# Substitutions in a Minibinder for a Sulfur Carrier Protein

The target is the sulfur carrier subunit of molybdopterin synthase from Actinomycetes, a small protein involved in making the molybdenum cofactor.

Target sequence: MVTIVLSSAWAQGGQTRFEVGEGLLNEVLKEFAVSQPAYRHRLLDGDGEPLGYFNVYLGDEFVPRGHRADAPVRPGTTVTIVPPLAGG

The starting design is a helical minibinder of 91 residues: LNKEIADTILRLLKRAKERVLEGAFGSEETQEIIDQIINLYNYFSEQIEEARRRGDKDSVRFYQERQVKLEGILADLLKALKKIKAREAAQ

A model of the two together, with the target as the first chain:
């Protein structure tokens, strides 16, 4: 299992931490979007592929957009999703 | 974003800078990190303006101190980006 951590701005006072299965990062993001339909439109495009506008960290390591397709997410990893802030 | 999340993102970006300096990223990936720093800096400017309007001097100081840290990280990354681009052009 891996932990998804969302910005509190997206959660609006609700749950900010979620458990999903491990795998490649894009597979993890898709599984999360399926499990949490309220966030699907922020995470996936119309074809069900992860959007690129938010930033992703695995633990404390930044994952550049071009590296996501091959990035493994191991059990016990925290996946932090950071949406664009101001100026964005 | 509350202040705790702002400090978390700042820590993550400082770590990302360290990875750039270690040679982990090319110019395109380094630019992604620079963009995040600029966005966070601008977010702090908005928070400062809001805090001033409500008279919250502690929040103004909090975000101003973090902007100074971001300026240092940005300066280091811009210097690194110039070197990375020079190496890429020479290949």
């Amino acid at each position: 299992m891996v932990t998804i951590v969302l910005s509190s701005a997206w959660a609006q006072g609700g749950q900010t931490r979620f458990e999903v299965g491990e795998g490649l990062l894009n597979e993890v993001l898709k599984e999360f979007a399926v499990s949490q339909p309220a966030y699907r439109h922020r995470l996936l495009d119309g074809d069900g592929e992860p959007l690129g506008y938010f930033n992703v960290y695995l633990g404390d390591e930044f994952v550049p957009r071009g590296h996501r397709a091959d990035a493994p997410v191991r059990p016990g990893t925290t996946v932090t999703i950071v949406p664009p802030l101001a100026g964005g | 974003l509350n202040k705790e999340i702002a400090d978390t993102i700042l820590r993550l970006l400082k770590r990302a800078k360290e990875r750039v300096l270690e040679g982990a990223f090319g110019s395109e990936e380094t630019q992604e990190i620079i963009d995040q720093i600029i966005n966070l800096y601008n977010y702090f400017s908005e928070q400062i303006e809001e805090a001033r309007r409500r008279g919250d001097k502690d929040s103004v100081r909090f975000y101003q101190e973090r902007q100074v840290k971001l300026e240092g990280i940005l300066a280091d990354l811009l210097k690194a980006l110039k070197k990375i681009k020079a190496r890429e052009a020479a290949q």

The site on the target includes L6 to S8, the strand residues N55 and Y57, a stretch of loop and helix from G59 to H67, and the C-terminal segment from V82 to G88.

All structures and binding effects described here are computed predictions, not laboratory measurements. Each round makes one or two substitutions in the parent sequence, meaning the best design so far, and compares the variant with it.

## Round 1: E32->D

Does the E32->D variant outperform the parent sequence at binding? No, it is predicted to do far worse.

In helix 2 of the binder, E32 rests against target F62, P64 and R65, forming a salt bridge with R65 and a hydrogen bond to its backbone. With aspartate, the binder cannot be placed reliably. The charge is the same but the side chain is one carbon shorter, which suggests that reach matters.

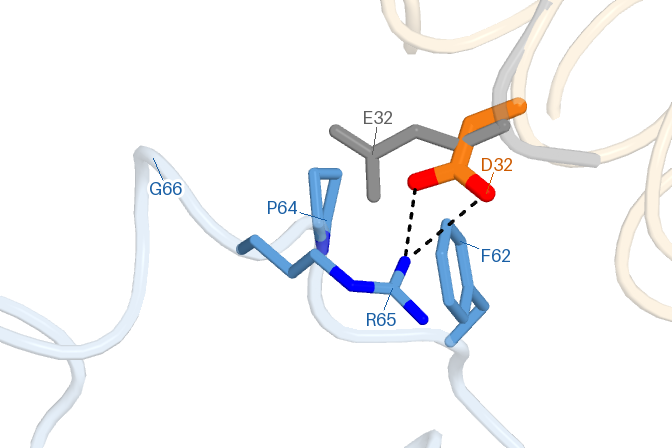
E32->D near target F62, P64, R65 and G66, with the old side chain in gray, the new one in orange and target residues in blue. Each close-up shows one of several predicted models, with close polar atoms joined by dashes; the text goes by what most predictions agree on, which may be fewer bonds.

## Round 2: A75->S

Does A75->S make the binder–target association less stable? No, modelled stability is about the same.

Position 75 lies in binder helix 3, where neither alanine nor serine keeps a contact with the target. The parent sequence stays as it is.

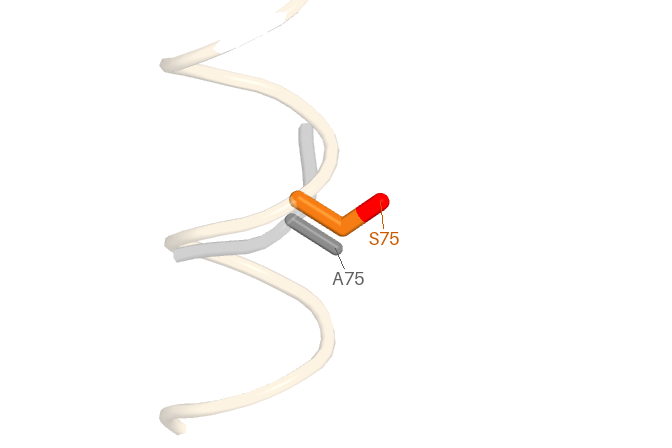
A75->S, with no target residue near enough to draw.

## Round 3: N42->Y

What is the expected binding outcome of N42->Y? It is likely comparable to the parent sequence.

N42, in binder helix 2, only grazes target A86. The larger tyrosine finds no lasting partner for its ring and is not kept.

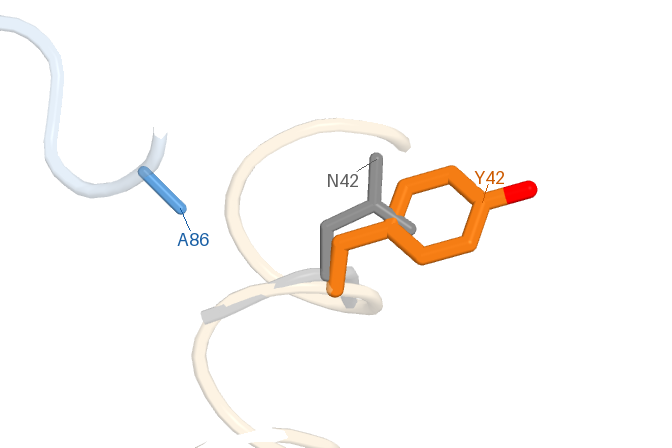
N42->Y beside target A86.

## Round 4: I5->Q

Does the I5->Q variant bind better than the parent sequence? Yes, it is predicted to, and it becomes the new parent.

I5, in binder helix 1, hardly meets target S8. Glutamine settles against target S7 and S8, with hydrogen bonds to the S8 side chain and the backbone of L6 and S8. Its amide probably suits this polar patch because it can pair with groups that a hydrocarbon cannot.

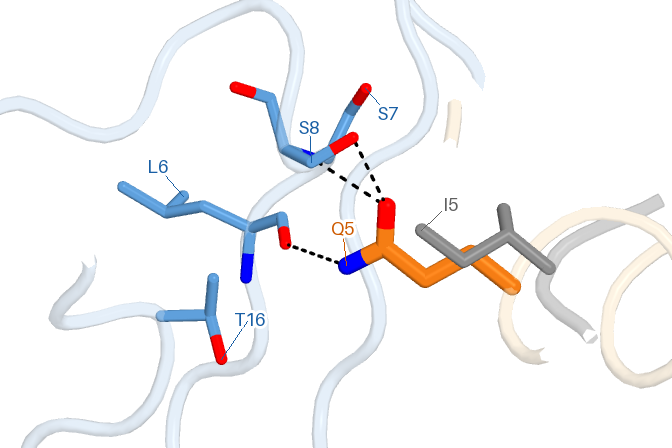
I5->Q with target L6, S7, S8 and T16.

## Round 5: E29->I and N39->E

Do E29->I and N39->E together make the association less stable? Yes, the computed association is much less stable.

Both sit in binder helix 2. I29 keeps the contact with target P64, while E39 turns a marginal contact into packing against target P84 and L85 and a hydrogen bond to the L85 backbone. However, binder F25 loses target H67, and binder E32 loses both target P64 and its bond to the R65 backbone. These losses may outweigh the gain, but neither substitution can be blamed alone.

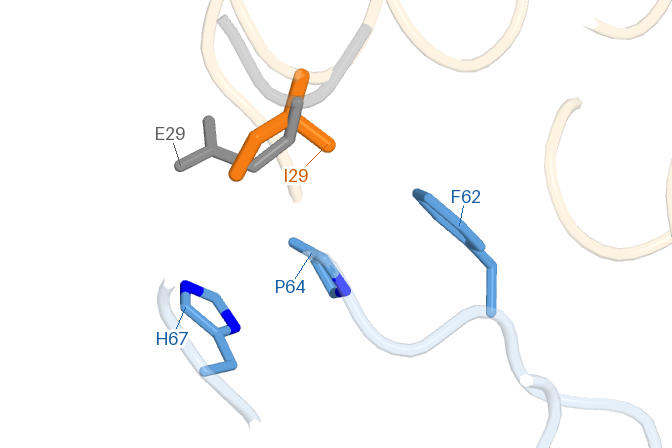
E29->I with target F62, P64 and H67.

## Round 6: Q36->R

How is Q36->R expected to affect binding? It is likely to impair it severely.

Q36, in binder helix 2, lies against target N55 and F62 and hydrogen bonds to target Y57. The arginine variant yields no dependable binding arrangement. A longer, charged side chain may be hard to accommodate at this central spot.

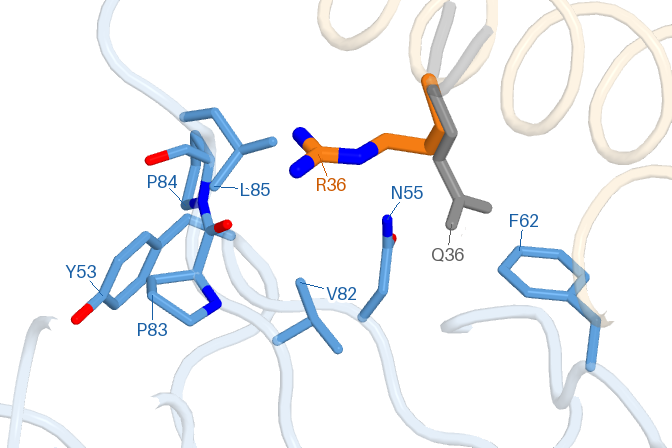
Q36->R among target residues including N55, F62, V82 and L85.

## Round 7: R19->E

Does the R19->E variant outperform the parent sequence? No, it underperforms in the prediction.

R19, in binder helix 1, forms a salt bridge with target E61. Glutamate puts a negative charge beside that acid, and binder R15 also loses its bridge to E61. E19 gains a hydrogen bond to the backbone of target F62, and binder L40 meets target L85, but these apparently fail to offset the repulsion and the lost bridges.

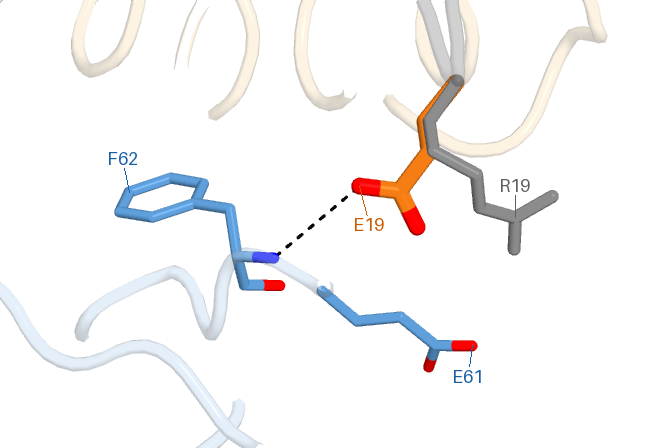
R19->E with target E61 and F62.

## Round 8: I33->R and L40->I

Do I33->R and L40->I destabilize the association? Yes, the predicted loss is large.

In helix 2 of the parent, I33 presses on target F62 and L40 just brushes target L85. The variant has no trustworthy placement on the target. Putting a long, charged side chain into a hydrophobic contact is a plausible cause, though the two substitutions are not tested separately.

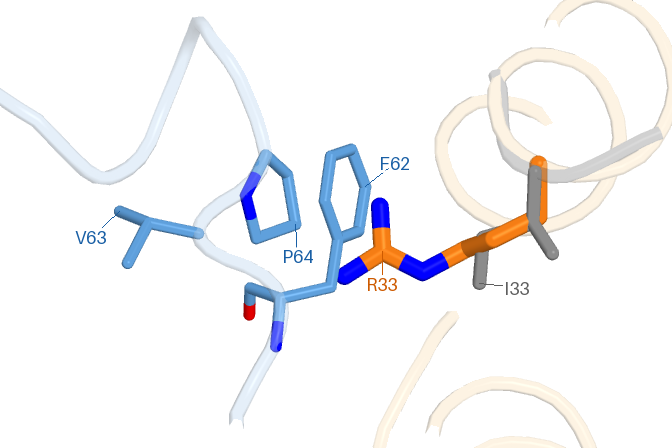
I33->R laid onto the parent's pose, with target F62, V63 and P64.

## Round 9: Q36->L

What binding outcome is expected for Q36->L? It is likely impaired relative to the parent sequence.

Leucine preserves the packing against target N55 and F62 but cannot hydrogen bond to target Y57. Elsewhere, binder Q5 loses its contacts with target L6 and S7, while binder N39 gains a bond to the backbone of target L85. Together with round 6, this suggests that both the size and the amide of glutamine count.

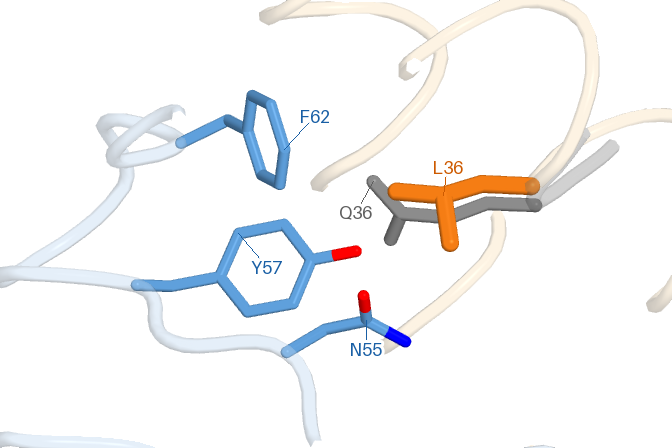
Q36->L with target N55, Y57 and F62.

## Round 10: R15->D and E32->Y

Does the variant with R15->D and E32->Y outperform the parent sequence? No, its predicted binding is far poorer.

R15, in binder helix 1, forms salt bridges with target D60 and E61, and binder E32 forms one with target R65. Neither replacement has the charge for those pairings, and no reliable complex emerges. Either substitution, or both, could be responsible.

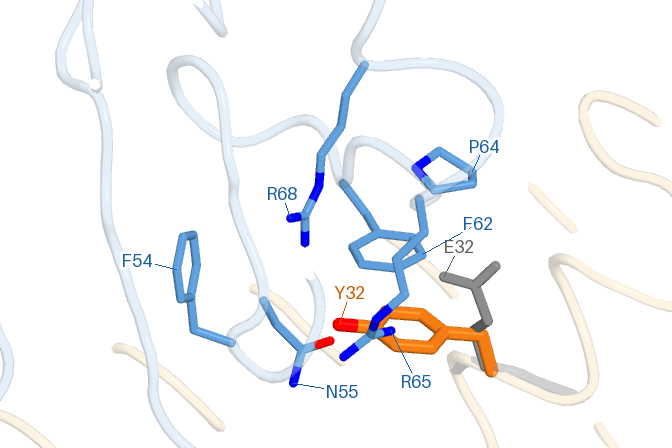
E32->Y laid onto the parent's pose, with target residues including F62, P64, R65 and R68.

## Round 11: F25->K and I33->V

Do F25->K and I33->V make the association less stable? Yes, modelled stability falls sharply.

F25, in a binder loop, covers target P64 and H67, whereas lysine holds no steady contact. The smaller V33 still touches target F62. New contacts from binder E29 to target H67, and from binder N39 to target P84 and L85, do not rescue the variant. Lost aromatic packing is a likely factor, but valine may contribute too.

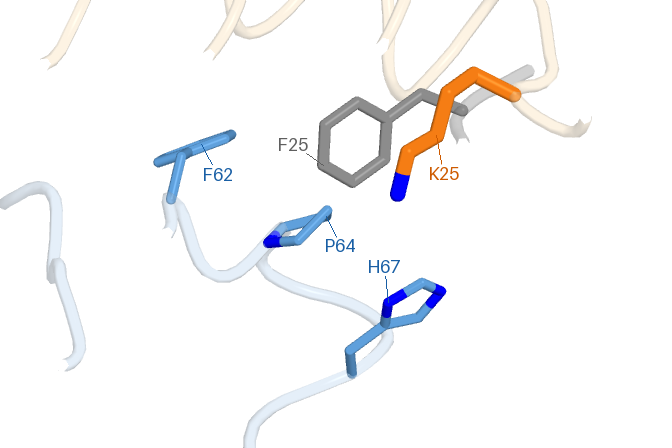
F25->K with target F62, P64 and H67.

## Round 12: R15->N

How should R15->N compare with the parent sequence? Predicted binding is comparable, and the parent is retained.

Asparagine trades the salt bridges to target D60 and E61 for hydrogen bonds to the D60 backbone and to E61. Binder R11 picks up a salt bridge with D60, which may help compensate.

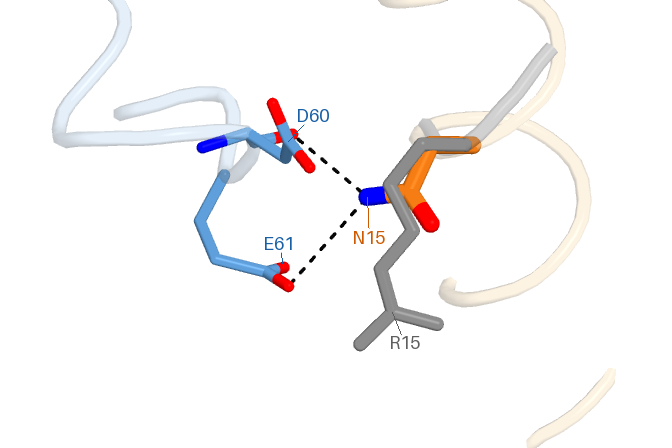
R15->N with target D60 and E61.

## Round 13: R15->E

Does the R15->E variant outperform the parent sequence? No, it is computed to bind less well.

Both salt bridges from position 15 disappear, and glutamate only skims target D60. Unlike asparagine, it makes no replacement hydrogen bonds. This acidic loop seems to accept a positive or neutral polar partner more readily than another acid.

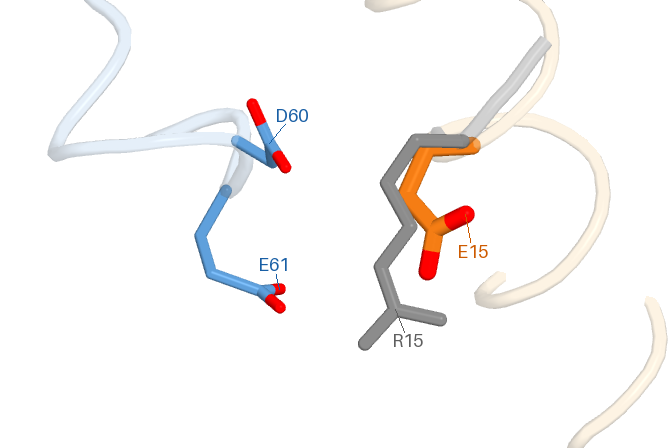
R15->E with target D60 and E61.

## Round 14: Q5->E and N42->K

Do Q5->E and N42->K make the association less stable? No, it is predicted to become more stable, and both are carried forward.

E5 stays against target S7 and S8 and keeps the hydrogen bonds to S8, exchanging the bond to the L6 backbone for one to S7. K42 gives up a faint contact with target A86. Binder E29 and L40 gain packing against target H67 and L85, respectively. A carboxylate is a good acceptor for serine hydroxyls, which may explain the gain, but an indirect effect of K42 cannot be excluded.

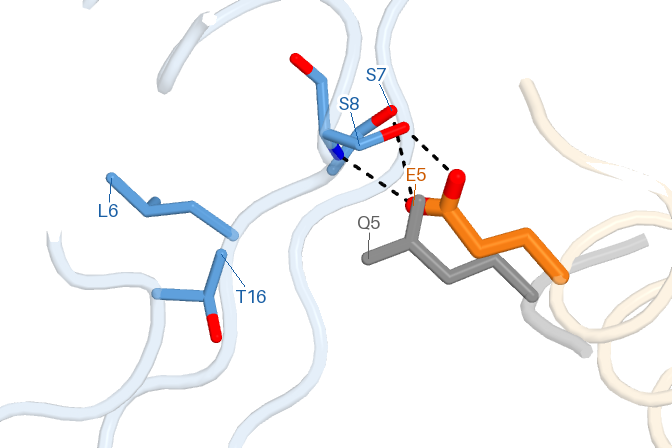
Q5->E with target L6, S7, S8 and T16.

## Round 15: N39->D

What is the expected binding outcome of N39->D? It is likely improved, and the variant becomes the parent sequence.

N39 scarcely reaches target L85. Aspartate fits against target P84 and L85 and hydrogen bonds to the backbone of L85 and A86. Farther along helix 2, binder Y43 meets target A86 and binder E46 bonds to the backbone of target G87, although binder L40 loses its packing on L85. The short carboxylate probably steadies the target's tail by accepting bonds from backbone NH groups.

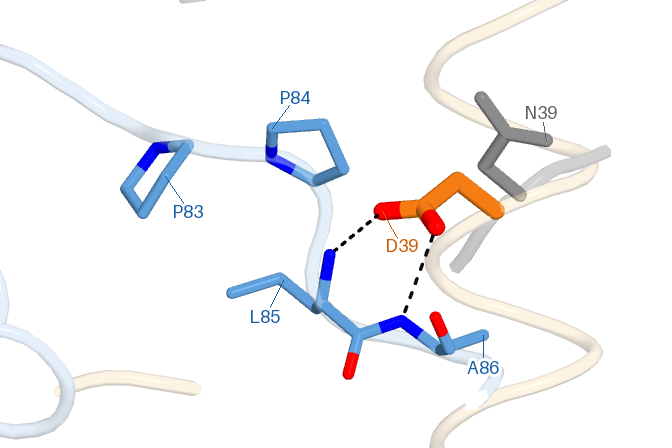
N39->D with target P83, P84, L85 and A86.

## Round 16: E32->F and L40->Y

Does the variant with E32->F and L40->Y outperform the parent sequence? No, it falls far short in the prediction.

Y40 makes more contact than leucine, lying against target V82 and L85 and bonding to the P83 backbone. F32 still touches target F62 and R65, but loses P64 along with the salt bridge and hydrogen bond to R65. Binder F25 also exchanges target H67 for F62. In light of round 1, losing glutamate is the likelier cause, although Y40 is never tested alone.

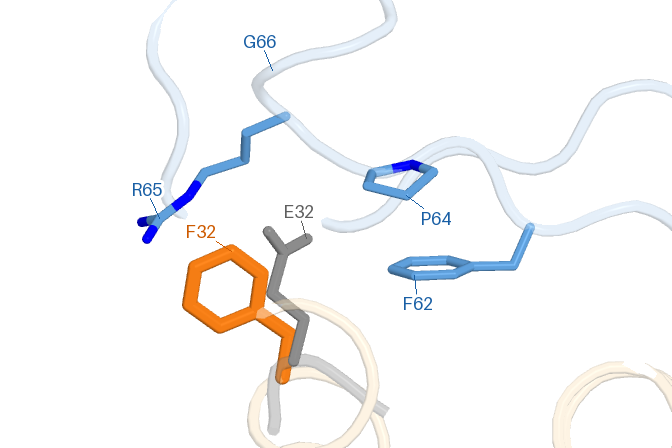
E32->F with target F62, P64, R65 and G66.

## Round 17: G72->E

Does G72->E make the association less stable? No, computed stability is about the same.

Glutamate generally suits a helix better than glycine, but neither engages the target from this position in binder helix 3. The parent keeps G72.

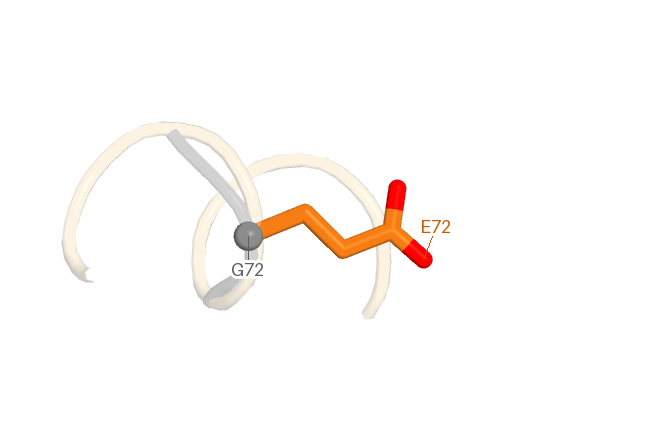
G72->E, with no target residue near enough to draw.

## Round 18: F25->Y

What is F25->Y expected to do to binding? It likely leaves it comparable, and the parent keeps F25.

Tyrosine maintains the ring contacts with target P64 and H67 and adds a hydrogen bond to the backbone of target F62. That bond brings no clear benefit, perhaps because it only replaces one to water.

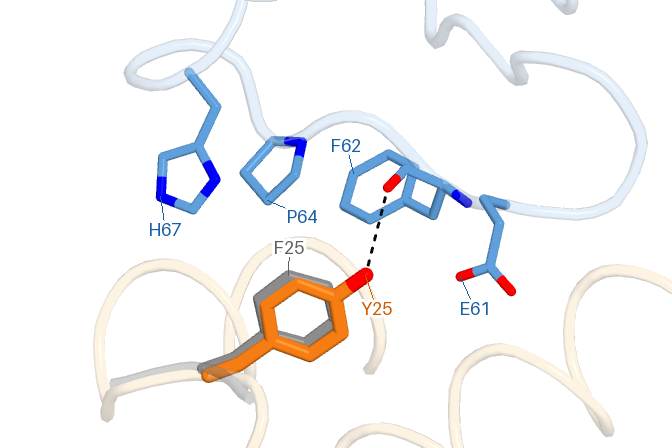
F25->Y with target E61, F62, P64 and H67.

## The best design

The variant from round 15 is the best overall, with far better predicted binding than the start and a confidently modelled interface. Its net substitutions are I5->E (by way of glutamine), N39->D and N42->K.

Final sequence: LNKEEADTILRLLKRAKERVLEGAFGSEETQEIIDQIIDLYKYFSEQIEEARRRGDKDSVRFYQERQVKLEGILADLLKALKKIKAREAAQ

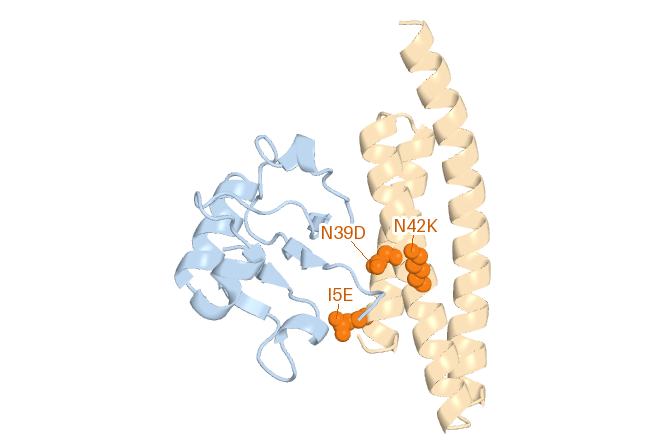
The whole final complex, with the target in pale blue, the binder in pale orange and side chains that differ from the start as orange spheres.

## What this target wants from a binder

At the center of the interface, the predictions favor glutamate at binder position 32 to reach target R65, and glutamine at 36 to bond with target Y57. Beside them, the best design keeps a hydrophobic isoleucine at 33 against target F62, though that position is varied only in pairs. At 25, either phenylalanine or tyrosine supplies a ring for target P64 and H67.

Around the edges, the predictions favor matched polar groups: glutamine or glutamate at 5 for target S7 and S8, and aspartate at 39 for the backbone of the target's tail. Facing target D60 and E61, they favor arginine at 19 and either arginine or asparagine at 15.

They disfavor acids at 15 or 19, a shorter side chain at 32, and leucine or arginine at 36. Pairs that put an aromatic ring at 32, or a positive charge at 25 or 33, also fare badly, as does E29->I with N39->E. Single substitutions at 42, 72 and 75 make little difference. Added contacts are predicted to help most when the central ones stay intact.